The target is a GntR-family regulatory protein from Micromonospora.

Target sequence: MPIPPTMAELVDDHIRRIEEGEWSPGTQLPAAHVMADEYNVSLSTINRAWATLRKRGVLVGRPGRGVFVAER

Starting antibody Fv, numbered sequentially along each chain: VH: QVQLLQSGAELVRPGSSVKISCKASGYNFIFRRMHWVKQRPGQGLEWIGQIKTYNGETHYNGNFRDKATLTADKSSSTAYMHLSSLTSEDSAVYFCARARASSGGLSYWGQGTLVTVSA VL: DIQMTQSPASLSVSVGETVTITCRASENINNLLIWYQQKQGKSPQLLVYAASNLKDGVPSRFSGSGSGTQYSLKINSLQSEDFGSYYCQHSYNKVSTFGAGTKLEIK

Predicted complex (target, then binder):
């Protein structure tokens, strides 16, 4: 089992993907289970990373719609 | 910014092998797959394969299954391609490349490594 | 493996003309089609991803279209810097392939 990524690494990589233009402001992220598989972490770990990113204003949740990159 | 720096040109004999390196920087190496592409002089691009750097999982073009072996060293953020049983048909420039997004195109390319196989 | 049939193999055209390059996939690739430009002696440059999305910085005279198995790259009002080789690629599954390429030459 490879060493799992830290919460800081997950958060930093999300920000890097936004900076690289993978997700534009206002667009929806892939579902949490897809991201968990991509990062090789549990669903709960993705949800904690996303909670951190929402608290920082980087992501926004829209009930019934999903998680989005915040507008500028 | 994202940079992929490949090892230098190789001049090798038929029947030998070569190992090309691709050192990544500017991103978290374990979160992205690395791809390898062949281009013979004056010819088109051939996709060789990809490796998931987190766990070493590989997928190959069927034409390269017995030719290329992809590995990665997480501690040095370096991907490798080993080419075996070289012939003149293996003389080419070889690129490493990383996708911009998980399902997107290859937007980050190494500078290429020229391999010349001559008797 | 999914085969990509790219045409034409070459084109000889003048600055200001409009060209269309096509790729046909051997099976449905659900718009996971990418276009690249390559200048002589350089690494390929991504132009279009997901069939129709231009990478940031790519001039608007480039456009991608298509769906299913049929895809096109269109270059309106060719400029001198547009000559070179063009390749399509699918990213539908973990084993990818490129089209054979199109060499775009000045007439």
């Amino acid at each position: 089992m490879p060493i799992p990524p830290t919460m800081a690494e997950l958060v930093d990589d999300h920000i890097r993907r936004i900076e690289e233009g993978e997700w534009s402001p206002g667009t929806q992220l892939p579902a949490a289970h897809v991201m968990a598989d991509e990062y090789n972490v549990s669903l709960s770990t993705i949800n904690r990373a996303w909670a951190t990113l929402r608290k920082r204003g980087v992501l926004v949740g829209r009930p019934g719609r999903g998680v989005f990159v915040a507008e500028r | 910014q994202v940079q992929l720096l490949q090892s230098g040109a190789e001049l090798v004999r038929p029947g030998s092998s070569v190992k090309i390196s691709c050192k990544a920087s500017g991103y978290n190496f374990i979160f992205r797959r690395m791809h390898w592409v062949k281009q013979r002089p004056g010819q088109g691009l051939e996709w060789i394969g990809q490796i998931k750097t987190y766990n070493g999982e590989t997928h190959y073009n069927g034409n390269f299954r017995d030719k290329a072996t992809l590995t990665a060293d997480k501690s040095s953020s370096t991907a490798y391609m080993h080419l075996s049983s070289l012939t003149s048909e293996d003389s080419a420039v070889y690129f490493c490349a990383r996708a911009r997004a998980s399902s997107g195109g290859l937007s980050y390319w190494g500078q290429g490594t020229l391999v010349t196989v001559s008797a | 493996d999914i085969q990509m049939t790219q045409s034409p193999a070459s084109l000889s055209v003048s600055v200001g003309e409009t060209v269309t390059i096509t790729c046909r996939a051997s099976e449905n690739i659900n718009n996971l089609l990418i276009w690249y430009q390559q200048k002589q002696g350089k690494s390929p440059q991504l132009l279009v991803y997901a069939a129709s999305n231009l990478k940031d910085g790519v001039p608007s005279r480039f456009s991608g279209s298509g769906s299913g198995t049929q895809y096109s790259l269109k270059i309106n009002s060719l400029q001198s810097e547009d000559f070179g080789s063009y390749y399509c690629q699918h990213s539908y599954n973990k084993v990818s392939t490129f089209g054979a390429g199109t060499k775009l030459e000045i007439k």

Every structure and binding outcome here is a computed prediction, not a measurement.

The first mutant pairs VH N28V and F31V in CDR-H1. Asn28 grazes target Glu9 and Asp13, while Phe31 rests against target Pro5, Glu9, Leu10, Asp13 and Tyr39. Where does it land relative to its parent, the starting design?

Result: Far below it in predicted binding, with no reliable pose. Valine may be too small to cover the ring's patch, though either swap could be responsible.

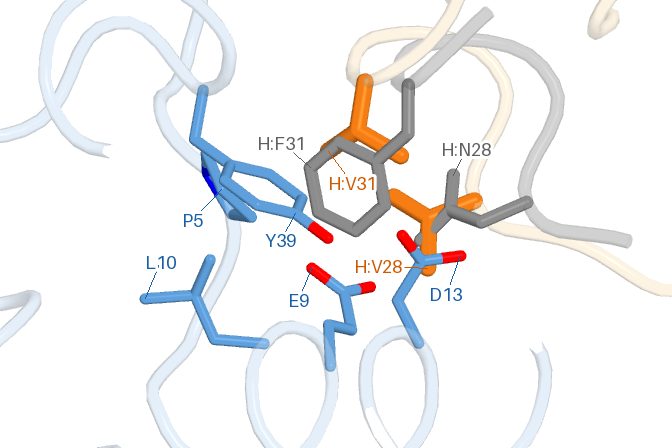
VH N28V and F31V near target Pro5, Leu10 and Tyr39, with old side chains gray, new ones orange and target residues blue. The close-ups each come from a single predicted structure, whose polar contacts are dashed; the description keeps to bonds found in a majority of the models.

VH Gly26 hydrogen-bonds through its backbone to target Arg16, and VH Ala101, in CDR-H3, touches target Glu22. Is it true that G26D with A101K binds more poorly?

Result: Yes, predicted binding falls sharply, and the pose is uncertain. Both new charges look complementary to their neighbours, but losing glycine's flexibility or fitting a long lysine may cost more.

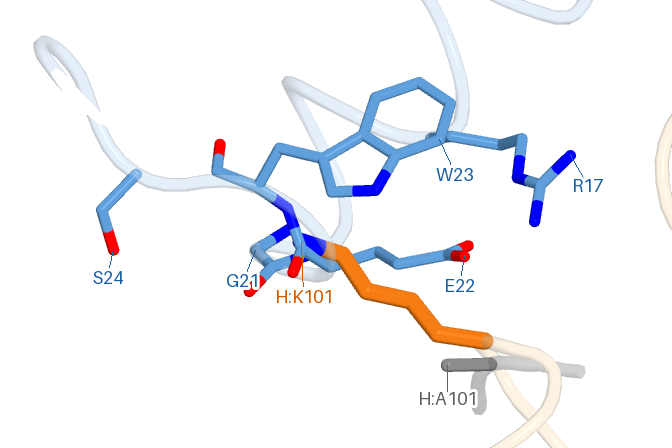
VH A101K near target Arg17, Glu22 and Trp23, with the designs superimposed.

VH F31L changes only the ring that lies against target Pro5, Leu10 and Tyr39. Would it be worth keeping?

Result: No, predicted binding declines, and the complex cannot be placed with confidence. Leucine is also hydrophobic, so the ring's size and flat shape probably matter.

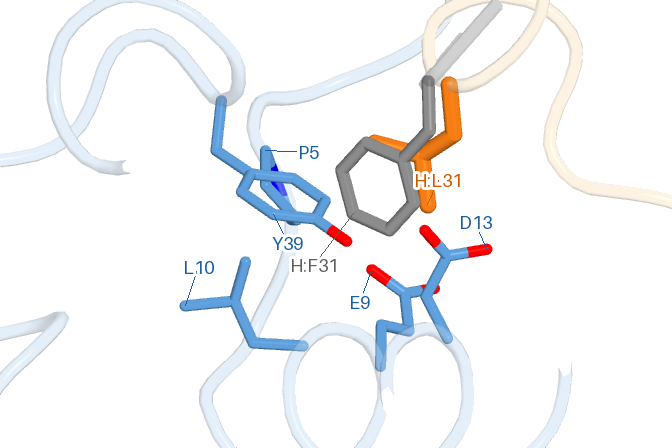
VH F31L beside target Pro5, Glu9, Leu10, Asp13 and Tyr39.

VH F31P replaces the same ring, and R100W replaces a CDR-H3 arginine that hydrogen-bonds to the backbone of target Gly21. Does the pair make the binder stick better?

Result: No, predicted binding is much worse, with no dependable pose. Proline could distort CDR-H1 and tryptophan could crowd CDR-H3, but their effects cannot be separated.

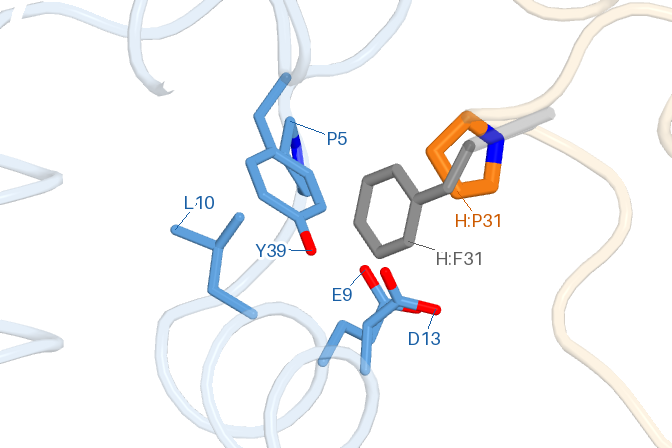
VH F31P near target Pro5, Leu10 and Tyr39, with the designs superimposed.

Next to Phe31, VH Arg32 forms a salt bridge with target Asp13 and leans on target Arg17 despite their shared charge. True or false: VH F31R with R32D weakens binding.

Result: True, it is predicted to be far weaker, and no convincing pose emerges. The mutant loses the ring and puts an acid where Asp13 had a positive partner, both plausible costs.

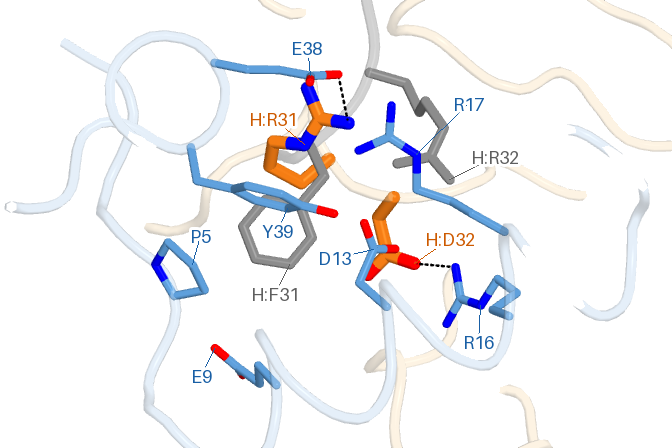
VH F31R and R32D near target Asp13, Arg17 and Tyr39.

VH A101D changes the alanine against target Glu22, and G105A changes a CDR-H3 glycine with no steady target contact. Where does this mutant land?

Result: Above the parent in predicted binding, so it becomes the new parent. VL Asp56 now touches target Gly21, while VH Arg100 loses its hydrogen bond there. Asp101 sits near the like charges of target Glu22 and Glu38, so the contacts do not readily explain the gain.

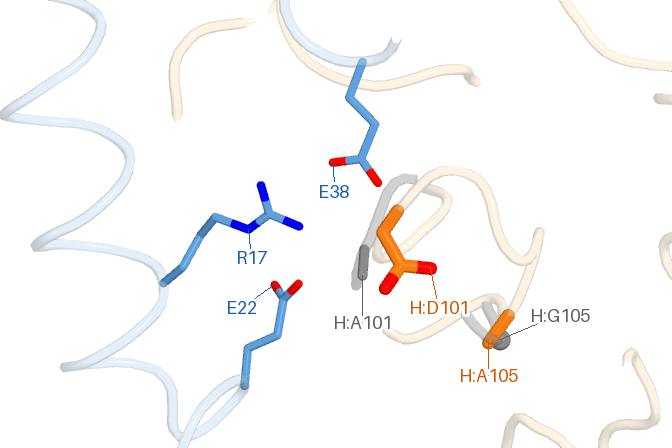
VH A101D and G105A with target Arg17, Glu22 and Glu38, the designs superimposed.

VH Asn28 only brushes target Glu9, Asp13 and Arg16. Does N28W bind more poorly than the parent?

Result: Yes, far more poorly in the prediction, with no trustworthy pose. This lightly touching position may lack room for tryptophan, or asparagine may help shape the loop.

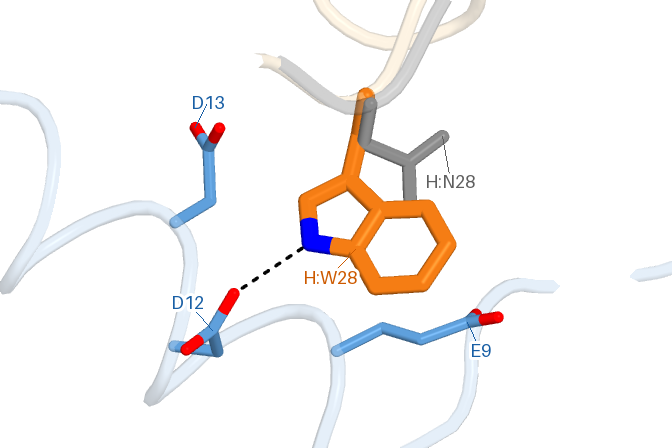
VH N28W near target Glu9, Asp12 and Asp13.

In CDR-H2, VH Tyr54 lies against target Pro2 and Asn40 and hydrogen-bonds to the Pro2 backbone. Would Y54I be worth adopting?

Result: Not especially; predicted binding barely changes, and the parent stays. Ile54 touches target Pro5 and Asn40, and VH Arg33 gains a salt bridge to target Asp37. VL Asp56 leaves Gly21, and VH Asp101 is no longer close to Glu38. Gains and losses seem to cancel.

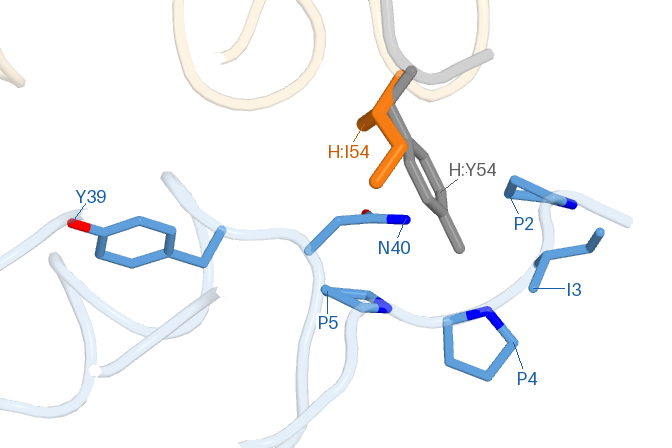
VH Y54I beside target Pro2, Pro5 and Asn40.

VH Lys52 hydrogen-bonds to target Asn40. VH Arg100 now makes a backbone hydrogen bond to target Arg17 and holds target Glu22 by packing, a hydrogen bond and a salt bridge. Does K52M with R100P improve binding?

Result: No, predicted binding drops steeply, and the pose is unresolved. Methionine lacks lysine's amine and proline lacks a backbone NH, so either could break polar contacts.

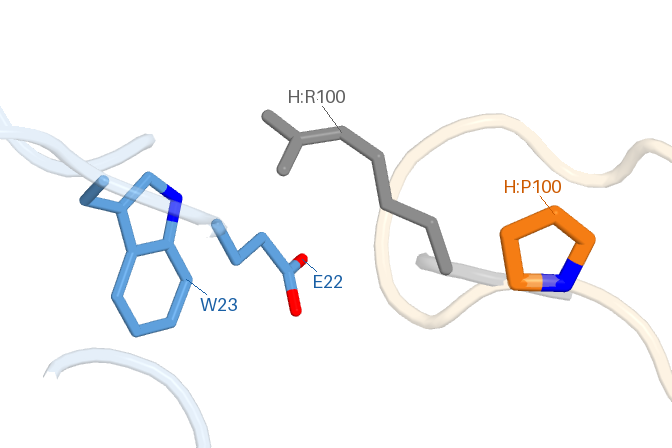
VH R100P near target Glu22 and Trp23.

VH Tyr27, in CDR-H1, makes only glancing contact with target Arg16. True or false: Y27K makes a weaker binder.

Result: True, much weaker by prediction, with no reliable pose. Lysine might repel Arg16, but the ring may also support its own loop.

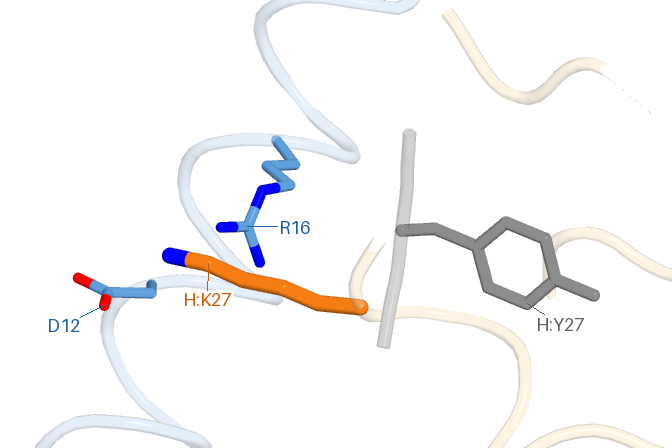
VH Y27K near target Asp12 and Arg16, with the designs superimposed.

VH R32L replaces the salt-bridge partner of target Asp13, and Y54F removes the hydroxyl from the ring beside target Pro2 and Asn40. Where does the pair land?

Result: Far below the parent in predicted binding, and without a settled pose. Since position 54 tolerated isoleucine, losing Arg32 is the likelier cause, though it is not tested alone.

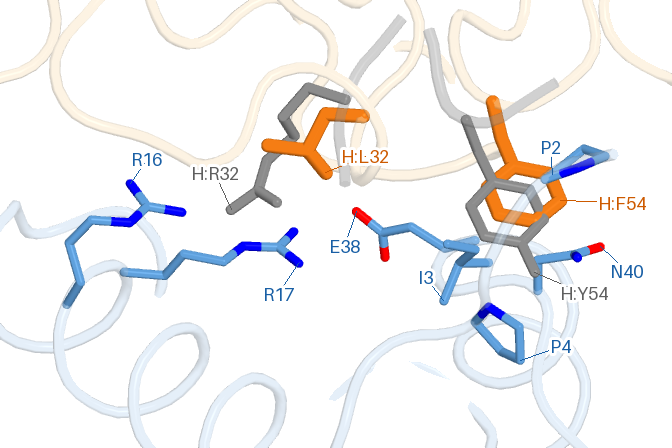
VH R32L and Y54F with target Pro2, Arg17 and Asn40.

VH Arg100 bonds to target Arg17 and Glu22, while VH Ser102 touches target Glu38 and hydrogen-bonds to it through backbone and side chain. Is R100Q with S102A the poorer binder?

Result: Yes, predicted binding is worse. Gln100 still touches Glu22 and Ala102 still touches Glu38, but their polar bonds are gone, which probably accounts for the decline.

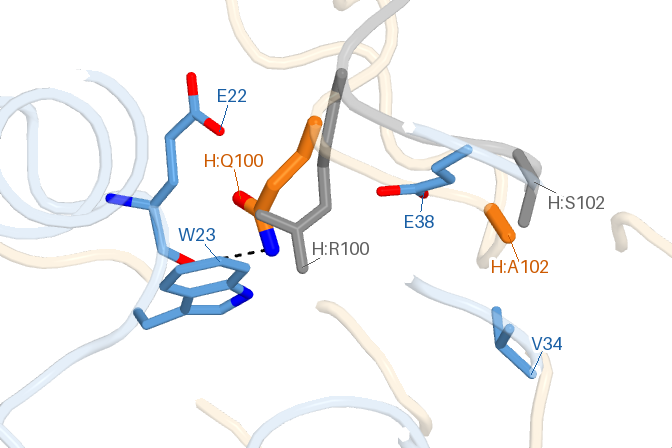
VH R100Q and S102A beside target Glu22 and Glu38.

VH Asp101 sits close to target Glu22 and Glu38. Would D101V be worth keeping?

Result: Yes, predicted binding improves greatly, and this becomes the parent. Val101 nestles against target Arg17, Trp23, Met35 and Glu38, and its backbone hydrogen-bonds to Glu22. The swap likely relieves repulsion while filling a partly hydrophobic hollow.

Elsewhere, VH Arg32 and Arg33 gain salt bridges to target Glu20 and Asp37, respectively, and the VH Phe31 backbone bonds to Arg17. These appear to outweigh lost hydrogen bonds at VH Arg100 and Ser102 and the lost VL Asp56 contact.

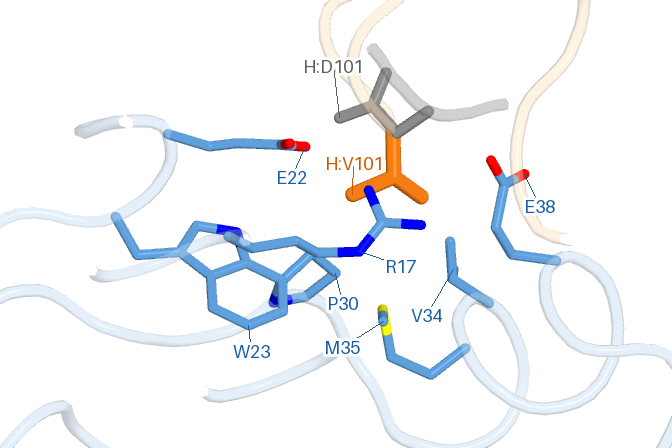
VH D101V among target Arg17, Trp23, Met35 and Glu38.

VH Tyr27 now skims target Arg16 and Glu20. Does Y27D help the binder stick?

Result: No, predicted binding is far worse. Asp27 merely grazes Arg16, and VH Arg98 loses its salt bridge to Glu20, though VH Tyr108 gains a hydrogen bond there. With both charges faring badly at position 27, a structural role for tyrosine seems likely.

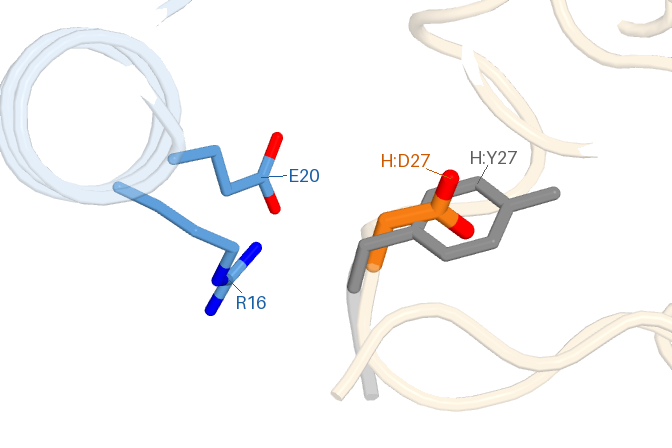
VH Y27D near target Arg16 and Glu20.

VH Tyr54 rests on target Pro2 and Asn40, and VH Arg100 touches target Glu22 and bonds to the Gly21 backbone. True or false: Y54I with R100N weakens binding.

Result: False, predicted binding strengthens, and both swaps carry forward. Ile54 keeps contact with Asn40 and Asn100 with Glu22, while VH Lys52 trades its Asn40 hydrogen bond for packing against target Glu38. The contacts offer no clear explanation. Y54I was neutral in an earlier parent, so neither swap can claim the credit here.

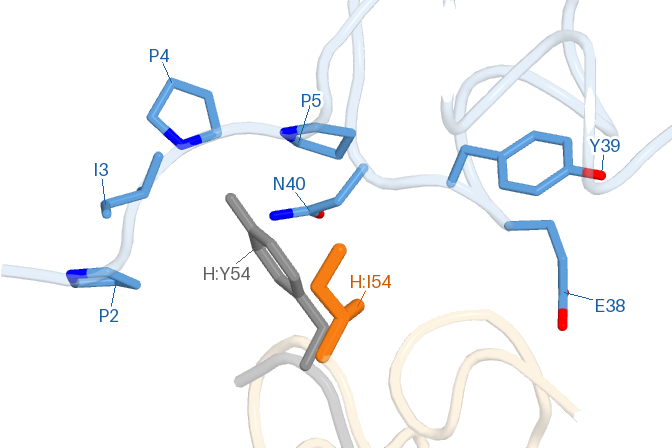
VH Y54I near target Pro2, Glu38 and Asn40.

VH Tyr27 still brushes target Arg16 and Glu20, and VH Asn100 lies against target Glu22. Where does Y27D with N100R land?

Result: Far below the parent in predicted binding. Both positions keep their contacts, and VH Asn28 and Asn55 gain hydrogen bonds to target Asp13 and Asn40, respectively. However, VH Val101 pulls away from target Arg17, Trp23 and Met35. Y27D is the main suspect, given its earlier showing alone.

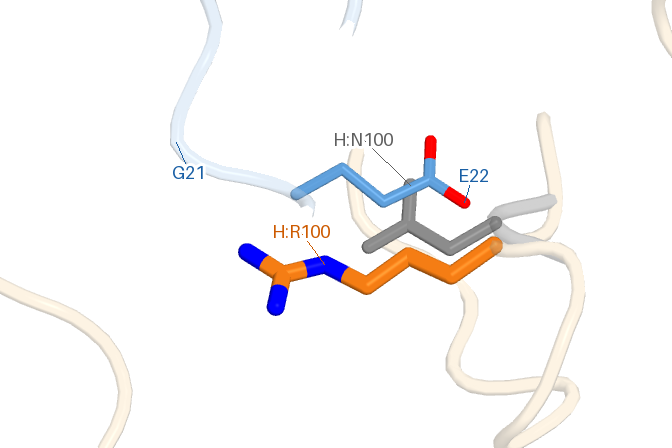
VH N100R beside target Gly21 and Glu22.

The best design carries VH Y54I, R100N, A101V and G105A. It is predicted to bind far better than the start, with a confidently modelled interface.

Final sequence: VH: QVQLLQSGAELVRPGSSVKISCKASGYNFIFRRMHWVKQRPGQGLEWIGQIKTINGETHYNGNFRDKATLTADKSSSTAYMHLSSLTSEDSAVYFCARANVSSGALSYWGQGTLVTVSA VL: DIQMTQSPASLSVSVGETVTITCRASENINNLLIWYQQKQGKSPQLLVYAASNLKDGVPSRFSGSGSGTQYSLKINSLQSEDFGSYYCQHSYNKVSTFGAGTKLEIK

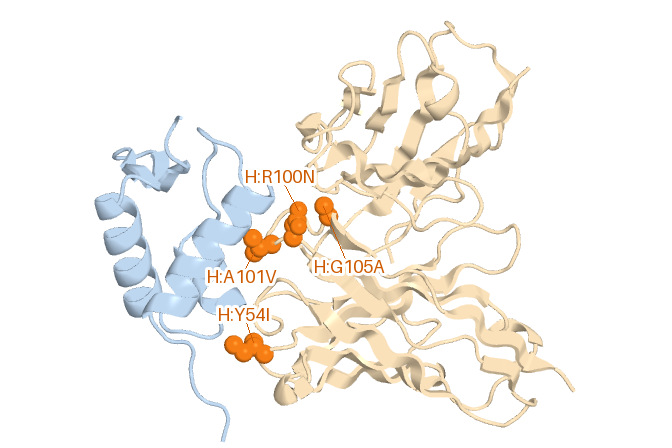
The final complex, with the target pale blue, the binder pale orange and side chains that differ from the start as orange spheres.

For this target, the predictions favor two hydrophobic anchors: an aromatic ring at VH 31 against target Pro5, Leu10 and Tyr39, and a compact valine at VH 101 against target Trp23 and Met35. Around them, positive side chains meet the acids on the target's helices. VH Arg32 pairs with Asp13 and Glu20, VH Arg33 with Asp37 and Glu38, VH Lys52 with Asp37, and VH Arg98 with Glu20. VH positions 54 and 100 have some latitude, accepting isoleucine and asparagine together.

The predictions also favor leaving CDR-H1 alone, including Gly26, whose backbone bonds to target Arg16, and the lightly touching Tyr27 and Asn28. Avoid trading Phe31 for an aliphatic residue, putting a charge at VH 27 or bulk at VH 28, or choosing a charged residue over valine at VH 101.